# Design review of a minibinder against Pseudomonas Tai4

The starting design was a 64-residue minibinder with a short strand and three helices, set against Tai4, a type VI secretion system amidase immunity protein from Pseudomonas. All structures and binding effects described here were computed, and none was measured.

Target sequence: MRYLIICSLSLLSPYLALADETHIEQARQTLKNYGLSHCILKPFNERSALEKDIALSANAYSFMGNGLHSILQDEDTLQVLHDPYKETLSYISAAYQQTPSRSKHSNEKVVFLACLKIYNSEAFNRFIKTQDAYISD

Starting binder sequence: RASRPRPAKNRHELLQRIARKSRDREELRSIYREVYDNVEGLSGEDREEALEFLEELKEAIRRA

In silico complex, binder last:
């Protein structure tokens, strides 16, 4: 047998696999950033400029902006079947309650420290991966 | 009754689908407030699309 088919498609396979991984990782990262934004935002109700800035950032991921997860809706009833952003908020709320972050000086919960601990945790990374089925192509 | 799942690419598209089938004035007003609050963070074609939807919502509210 004198000819092997030139595997030019195999030379392109690393590029396609890298592009898929980059898209999935970007989607996961944007959902994590959404979660972090809401983690920080939720404990405050001061109507500060900082709270407004964080809220605009969070909405940019889910409302129309750079969010890469779809919201699954029943076509006939219009009920939401699955919302990755709402699931992330539920995860964050539960994790925040369980995360120690009290200041030794004031005995007050340090919001930003708690949120960073969650954001950097492997448990949060595992949760984010559970939402991969809803990443838009 | 079988579920027919349909992805919405974002919250704005989800709200458009709800609004276009709604006859509930208070539901439509709630949607209007949410879109209005988010317009500040939008730019380019996204902002223009949201502003068009706000005009559509005003008309839908009048008819409800």

The binder's strand paired with the target strand at I71 and Q73, while the preceding loop met the target's acidic D74, E75 and D76. The start of the binder's first helix hydrogen-bonded to the backbone of target S62 and F63. Its other helices helped surround target F63 and M64.

## Trial 1: L to Q at position 14

In this binder, glutamine at position 14 was predicted to reduce binding sharply. L14, in the first helix, had rested against target I71, Q73 and V80, and the mutant could not be placed reliably. A polar amide probably suited this largely hydrophobic patch poorly. The starting design remained the running best.

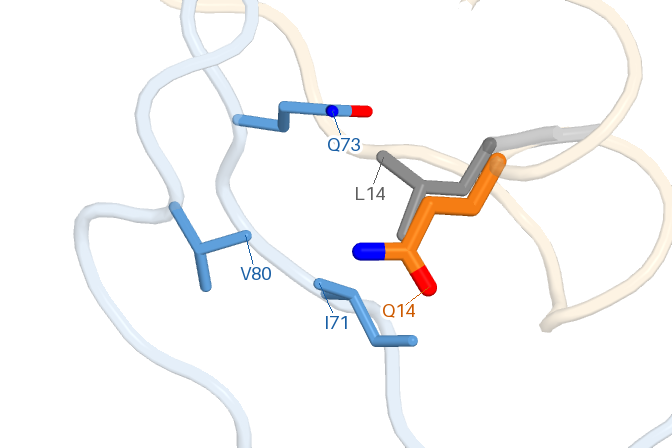
L to Q at position 14 near target I71, Q73 and V80, with the old side chain gray, the new one orange and target residues blue. Only one of the repeated predictions is pictured each time, with dashes for its possible hydrogen bonds; some don't hold up in repeat predictions, and the text doesn't count them.

## Trial 2: A to I at position 8, R to I at position 11, K to Y at position 21

These mutations rendered the binder far less potent in predicted binding and were dropped. Binder A8 had paired with target I71, R11 with target S62 and F63, and K21 had leaned on target L78. No dependable pose emerged, and the loss could not be assigned to one mutation.

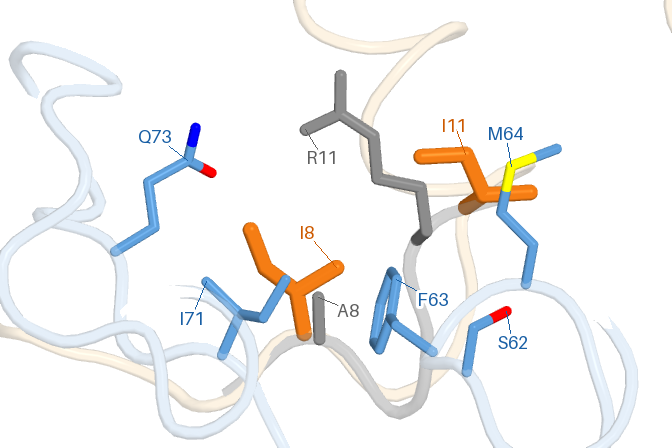
R to I at position 11 and A to I at position 8, with target S62, F63, M64, I71 and Q73.

## Trial 3: A to V at position 8

Valine at position 8 was evaluated for its effect on binding, and the prediction was favorable. This strand residue kept its backbone hydrogen bond to target I71 and added packing against target Q73, although binder P7 loosened from target L72. Valine's branched side chain favors strands and offers more surface than alanine, which may explain the gain. V8 was carried forward.

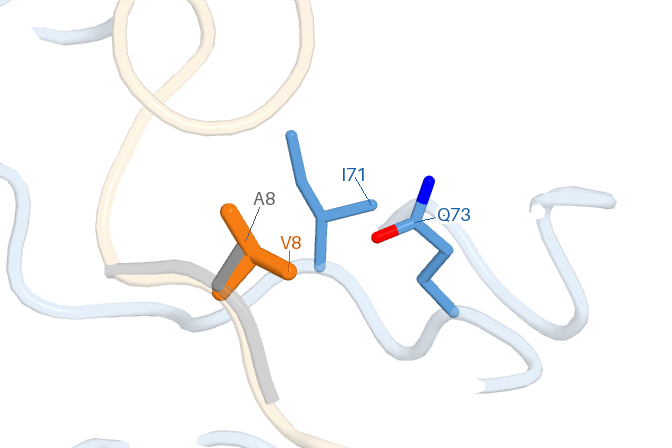
A to V at position 8, with target I71 and Q73.

## Trial 4: R to N at position 4

Carrying N4, the binder was predicted to bind much like the running best. This loop residue kept its hold on target E75 but lost the salt bridge to target D76. Binder N10 and K21 gained hydrogen bonds to the target backbone, possibly compensating. R4 stayed.

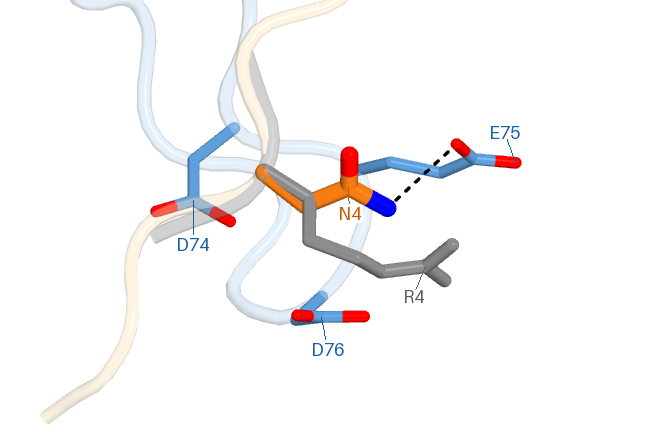
R to N at position 4, with target D74, E75 and D76.

## Trial 5: E to R at position 49

In this binder, arginine at position 49 did not appreciably alter computed binding. Both side chains lay against target M64 from the third helix, suggesting that this contact depended little on charge. E49 was retained.

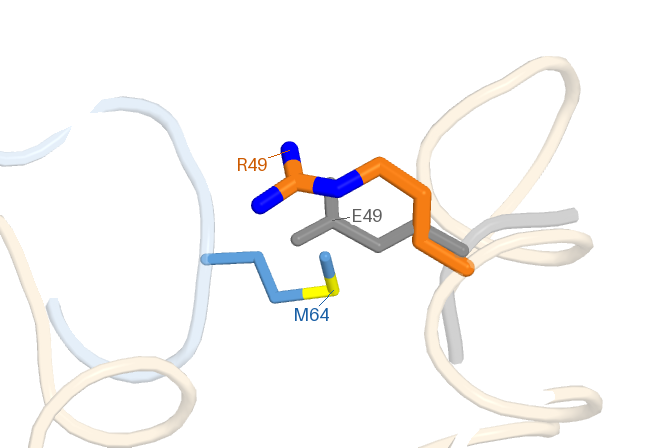
E to R at position 49, with target M64.

## Trial 6: P to R at position 7

Arginine at position 7 rendered the binder more potent in modelled binding. Proline had only grazed target S70, I71 and L72. Arginine settled against target S70 and hydrogen-bonded to the backbone of target A133, so its length and donor groups probably gave the strand another anchor. R7 joined the running best.

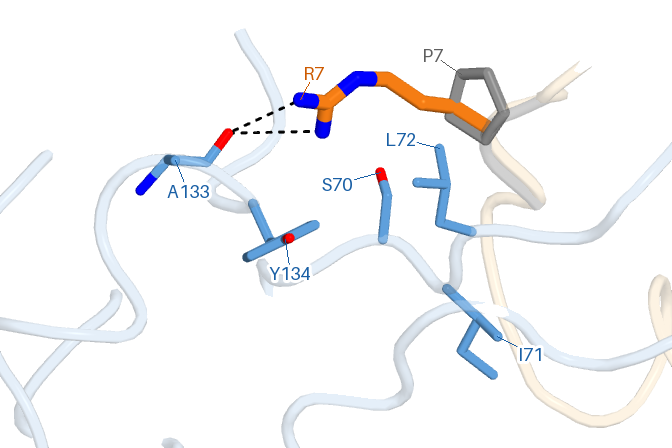
P to R at position 7, with target S70, I71, L72, A133 and Y134.

## Trial 7: R to K at position 1

Lysine at position 1 was evaluated, and the predicted effect on binding was neutral. The terminal arginine had merely brushed target D76, and lysine made no lasting contact, so little seemed at stake. R1 stayed.

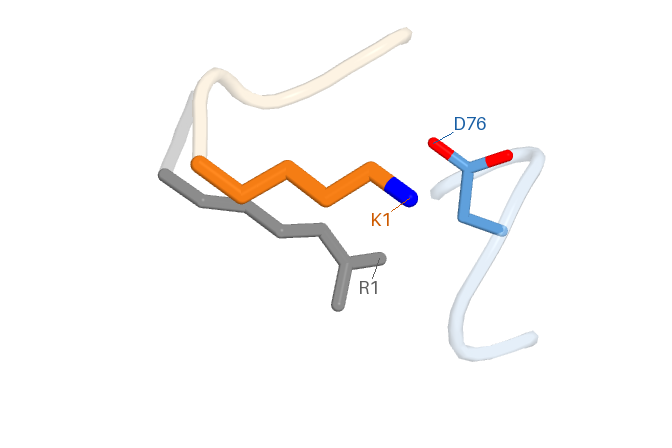
R to K at position 1, with target D76.

## Trial 8: N to Y at position 38

Carrying Y38, the design was expected to bind more weakly than the running best. In the second helix, tyrosine still touched target N59 and F63 but lost asparagine's hydrogen bond to N59. Binder R11 lost its backbone bond to target F63, and binder V35 and L42 lost their packing there, suggesting that the ring crowded the site. N38 was kept.

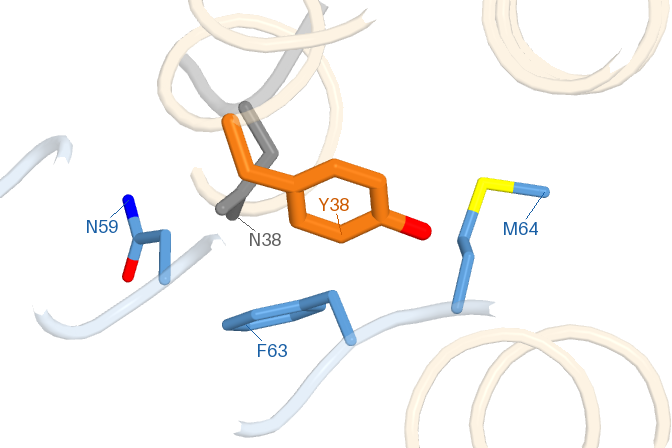
N to Y at position 38, with target N59, F63 and M64.

## Trial 9: R to Q at position 6, I to T at position 18, E to D at position 34

In this binder, the combination greatly reduced predicted binding and was discarded. Q6 preserved strand pairing with target Q73 but could not replace arginine's salt bridge to target E75, and binder R17 lost its hydrogen bond to Q73. Positions 18 and 34 had made only marginal contact, though threonine and aspartate both favor helices less than the residues they replaced. Either lost charge or weakened helices could have contributed.

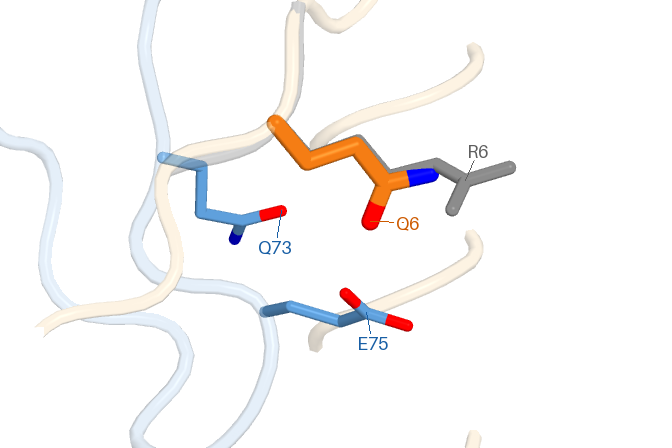
R to Q at position 6, with target Q73 and E75.

## Trial 10: R to D at position 11

Aspartate at position 11 rendered the binder less potent in computed binding. At the start of the first helix, it kept the backbone bonds to target S62 and F63 and added a hydrogen bond to S62. However, it placed a negative charge near target D83, and binder L14 slipped off target I71. Repulsion may have outweighed the new bond. R11 stayed.

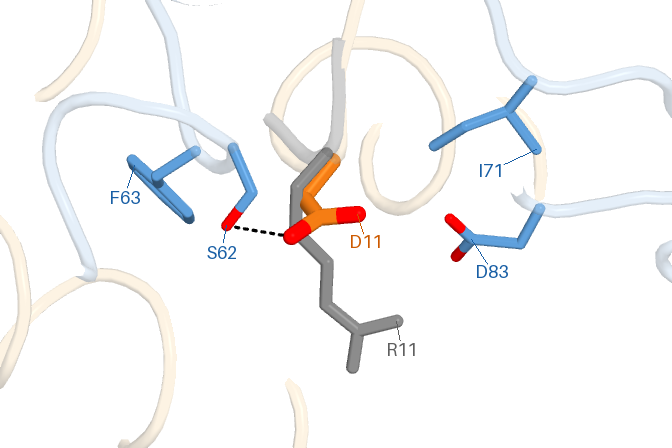
R to D at position 11, with target S62, F63, I71 and D83.

## Trial 11: V to F at position 8, K to W at position 21, E to S at position 40

These mutations were evaluated together, and the binding prediction was strongly unfavorable. Binder V8 had contacted target I71 and Q73, K21 had met target E75 and L78, and E40 had formed a salt bridge with target K52. The mutant had no trustworthy placement, leaving aromatic bulk and the lost charge as possible causes. None was kept.

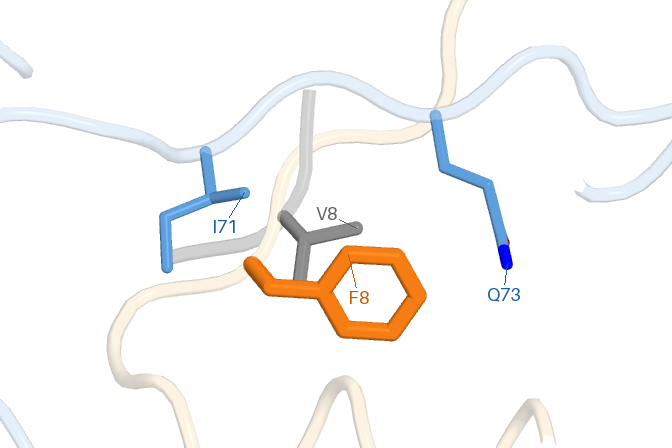
V to F at position 8, with target I71 and Q73.

## Trial 12: R to W at position 11

Carrying W11, the design was predicted to be a weaker binder than the running best. Tryptophan reached target I71 and hydrogen-bonded to target D83, but the backbone bond to target F63 disappeared. As with aspartate, binder L14 lost contact with I71, suggesting that both replacements disturbed the seating of the first helix. R11 was retained.

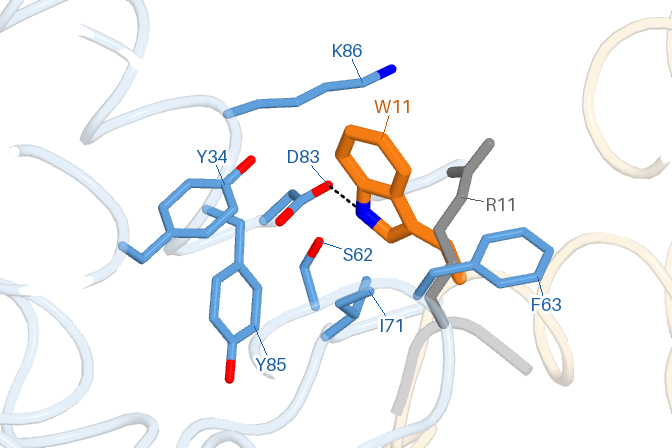
R to W at position 11, with target residues including S62, F63, I71 and D83.

## Trial 13: R to L at position 4, R to Y at position 6, N to Y at position 38

In this binder, these mutations reduced modelled binding and were dropped. Binder L4 scarcely reached target E75, and the salt bridges from positions 4 and 6 to target D76 and E75 were gone. Binder Y38 again lacked the hydrogen bond to target N59. Since Y38 had been unfavorable alone, the cost of the other two remained uncertain.

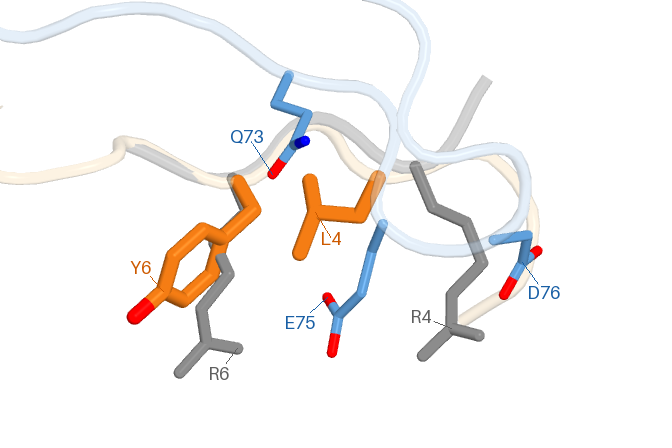
R to Y at position 6 and R to L at position 4, with target Q73, E75 and D76.

## Trial 14: R to K at position 7, L to F at position 14, E to L at position 34

This set rendered the binder much less potent in predicted binding. Binder K7 kept its bond to target A133, F14 touched the same patch as leucine, and L34 only skimmed target N59. Despite some new contacts elsewhere, target F63 lost its backbone bonds to binder R11 and H12 and its packing with binder V35. The larger F14 may have shifted the helix, but it was not tested alone. The running best stood.

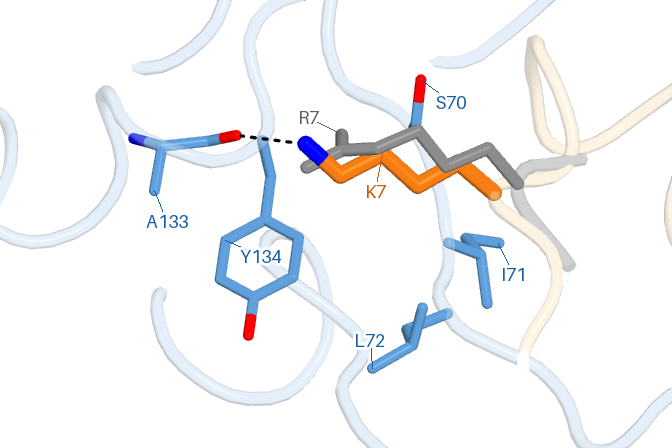
R to K at position 7, with target S70, I71, L72, A133 and Y134.

## Trial 15: R to N at position 4, R to T at position 17, S to A at position 30

These mutations were evaluated for their joint effect on binding, and the computed call was favorable. Binder N4 gave up the salt bridge to target D76 and bonded through its backbone to target D74, which binder S3 released. T17, in the first helix, preserved a hydrogen bond to target Q73, where binder R6 gained packing and hydrogen bonding. A30 made no persistent target contact, though alanine may have steadied the second helix. N4 alone had been neutral in an earlier background, so no single mutation earned the credit. All three were carried forward.

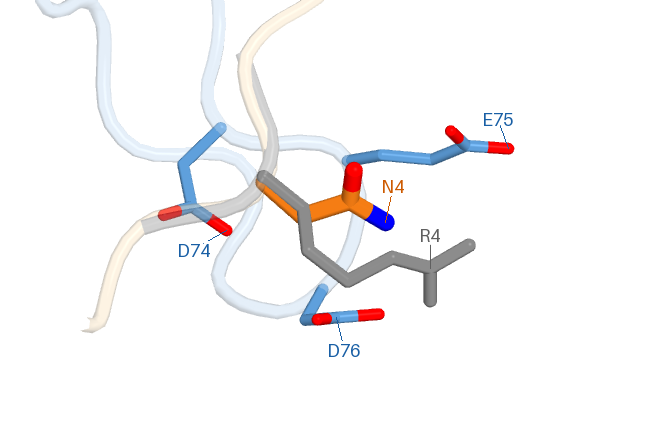
R to N at position 4, with target D74, E75 and D76.

## Trial 16: S to E at position 43

Carrying E43, the design was expected to bind about as well as the running best. Neither side chain engaged the target consistently from this loop, which fitted the result. S43 stayed.

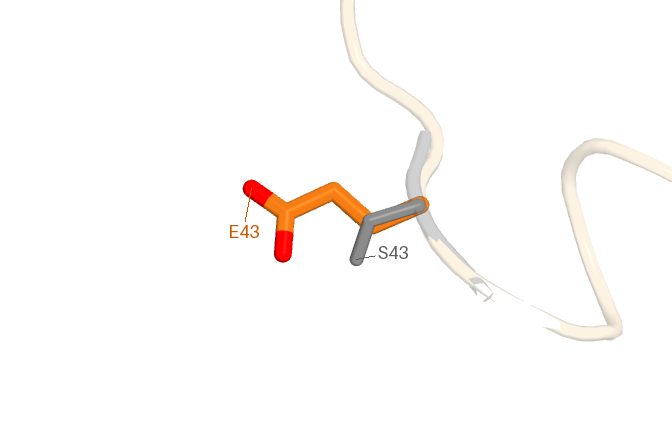
S to E at position 43, with no target residue near enough to draw.

## Trial 17: K to R at position 21

In this binder, arginine at position 21 left predicted binding essentially unchanged. From the first helix, it maintained contact with target L78 and added hydrogen bonds to the backbone of target E75 and D76. The contacts did not explain why these brought no gain. K21 was kept.

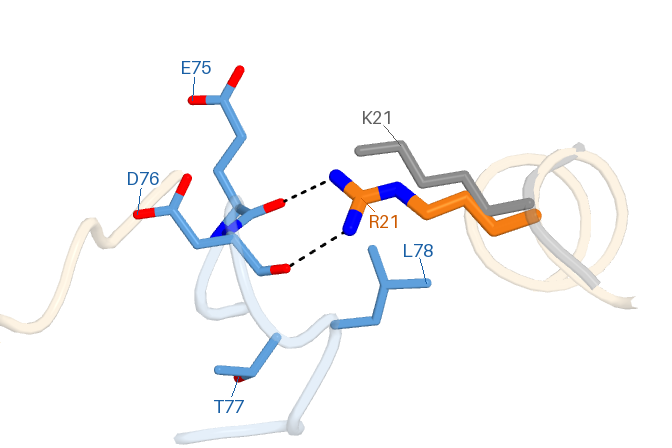
K to R at position 21, with target E75, D76, T77 and L78.

## Trial 18: H to W at position 12, V to F at position 35, E to F at position 49

These aromatic mutations, one per helix, rendered the binder far less potent in computed binding. W12 and F35 still met target F63, but F49 left target M64. Binder R11 lost its backbone bond to F63, L42 its packing there, and E40 its contact with target L56. The rings may together have overfilled the site, and none was retained.

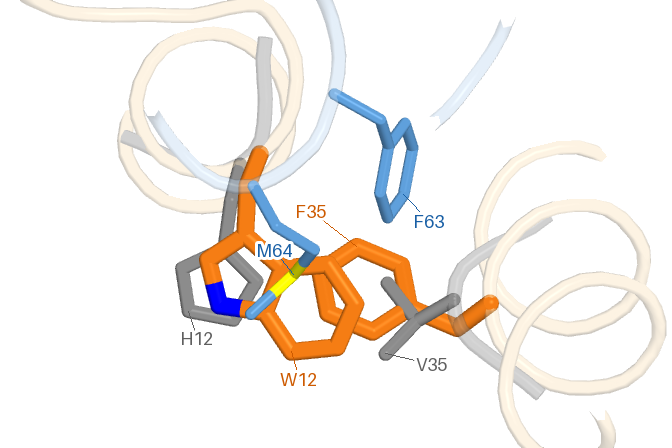
H to W at position 12 and V to F at position 35, with target F63 and M64.

## Trial 19: V to A at position 8

The return to alanine at position 8 was evaluated, and the predicted effect on binding was strongly unfavorable. The backbone bond to target I71 survived, but valine's packing against it vanished. Binder R6 also lost its salt bridge to target E75, and binder E40 left target L56. Valine therefore seemed to help seat the wider interface, and it stayed.

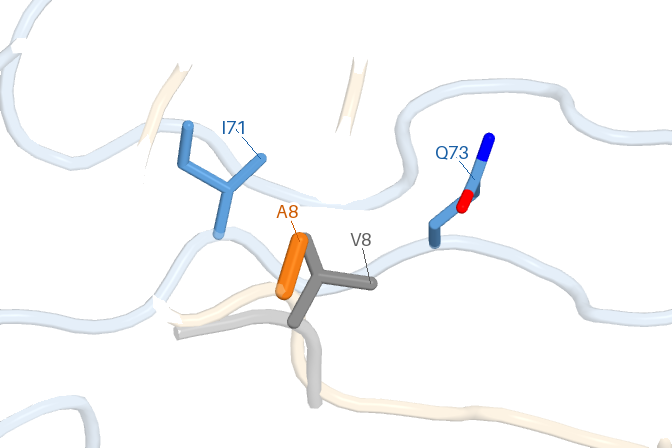
V to A at position 8, with target I71 and Q73.

## The final design and the target's preferences

The best design came from trial 15 and was predicted to bind far better than the start. It carried R to N at position 4, P to R at position 7, A to V at position 8, R to T at position 17 and S to A at position 30.

Final binder sequence: RASNPRRVKNRHELLQTIARKSRDREELRAIYREVYDNVEGLSGEDREEALEFLEELKEAIRRA

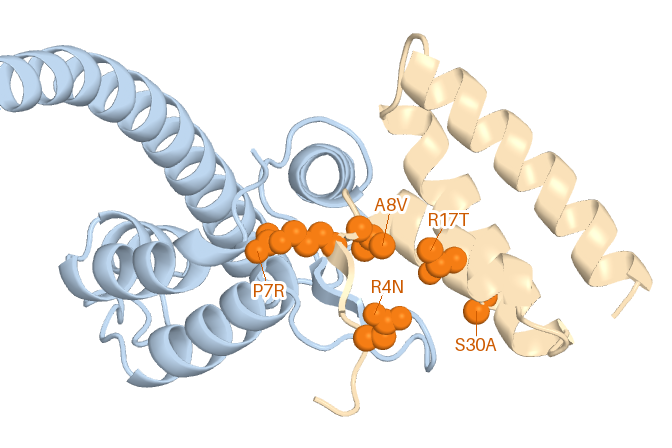
The final complex, with the target pale blue, the binder pale orange and side chains that differ from the start as orange spheres.

The predictions favored a binder strand paired along target I71 to Q73, with compact, branched valine at position 8 and a long hydrogen-bond donor at position 7 reaching target A133. Both preferences rested on single mutations. Binder R6 beside target E75 had less direct support, and N4, T17 and A30 were favored only as a group.

In the helices, the predictions preferred leucine at binder position 14, arginine at 11 and a small amide at 38 bonding to target N59, with the backbone of positions 11 and 12 held against target F63. They argued against glutamine at 14, alanine at 8, an acid near target D83 and added aromatic bulk around target F63 and M64. Binder positions 1, 21, 43 and 49 tolerated the single mutations tried, without predicted benefit.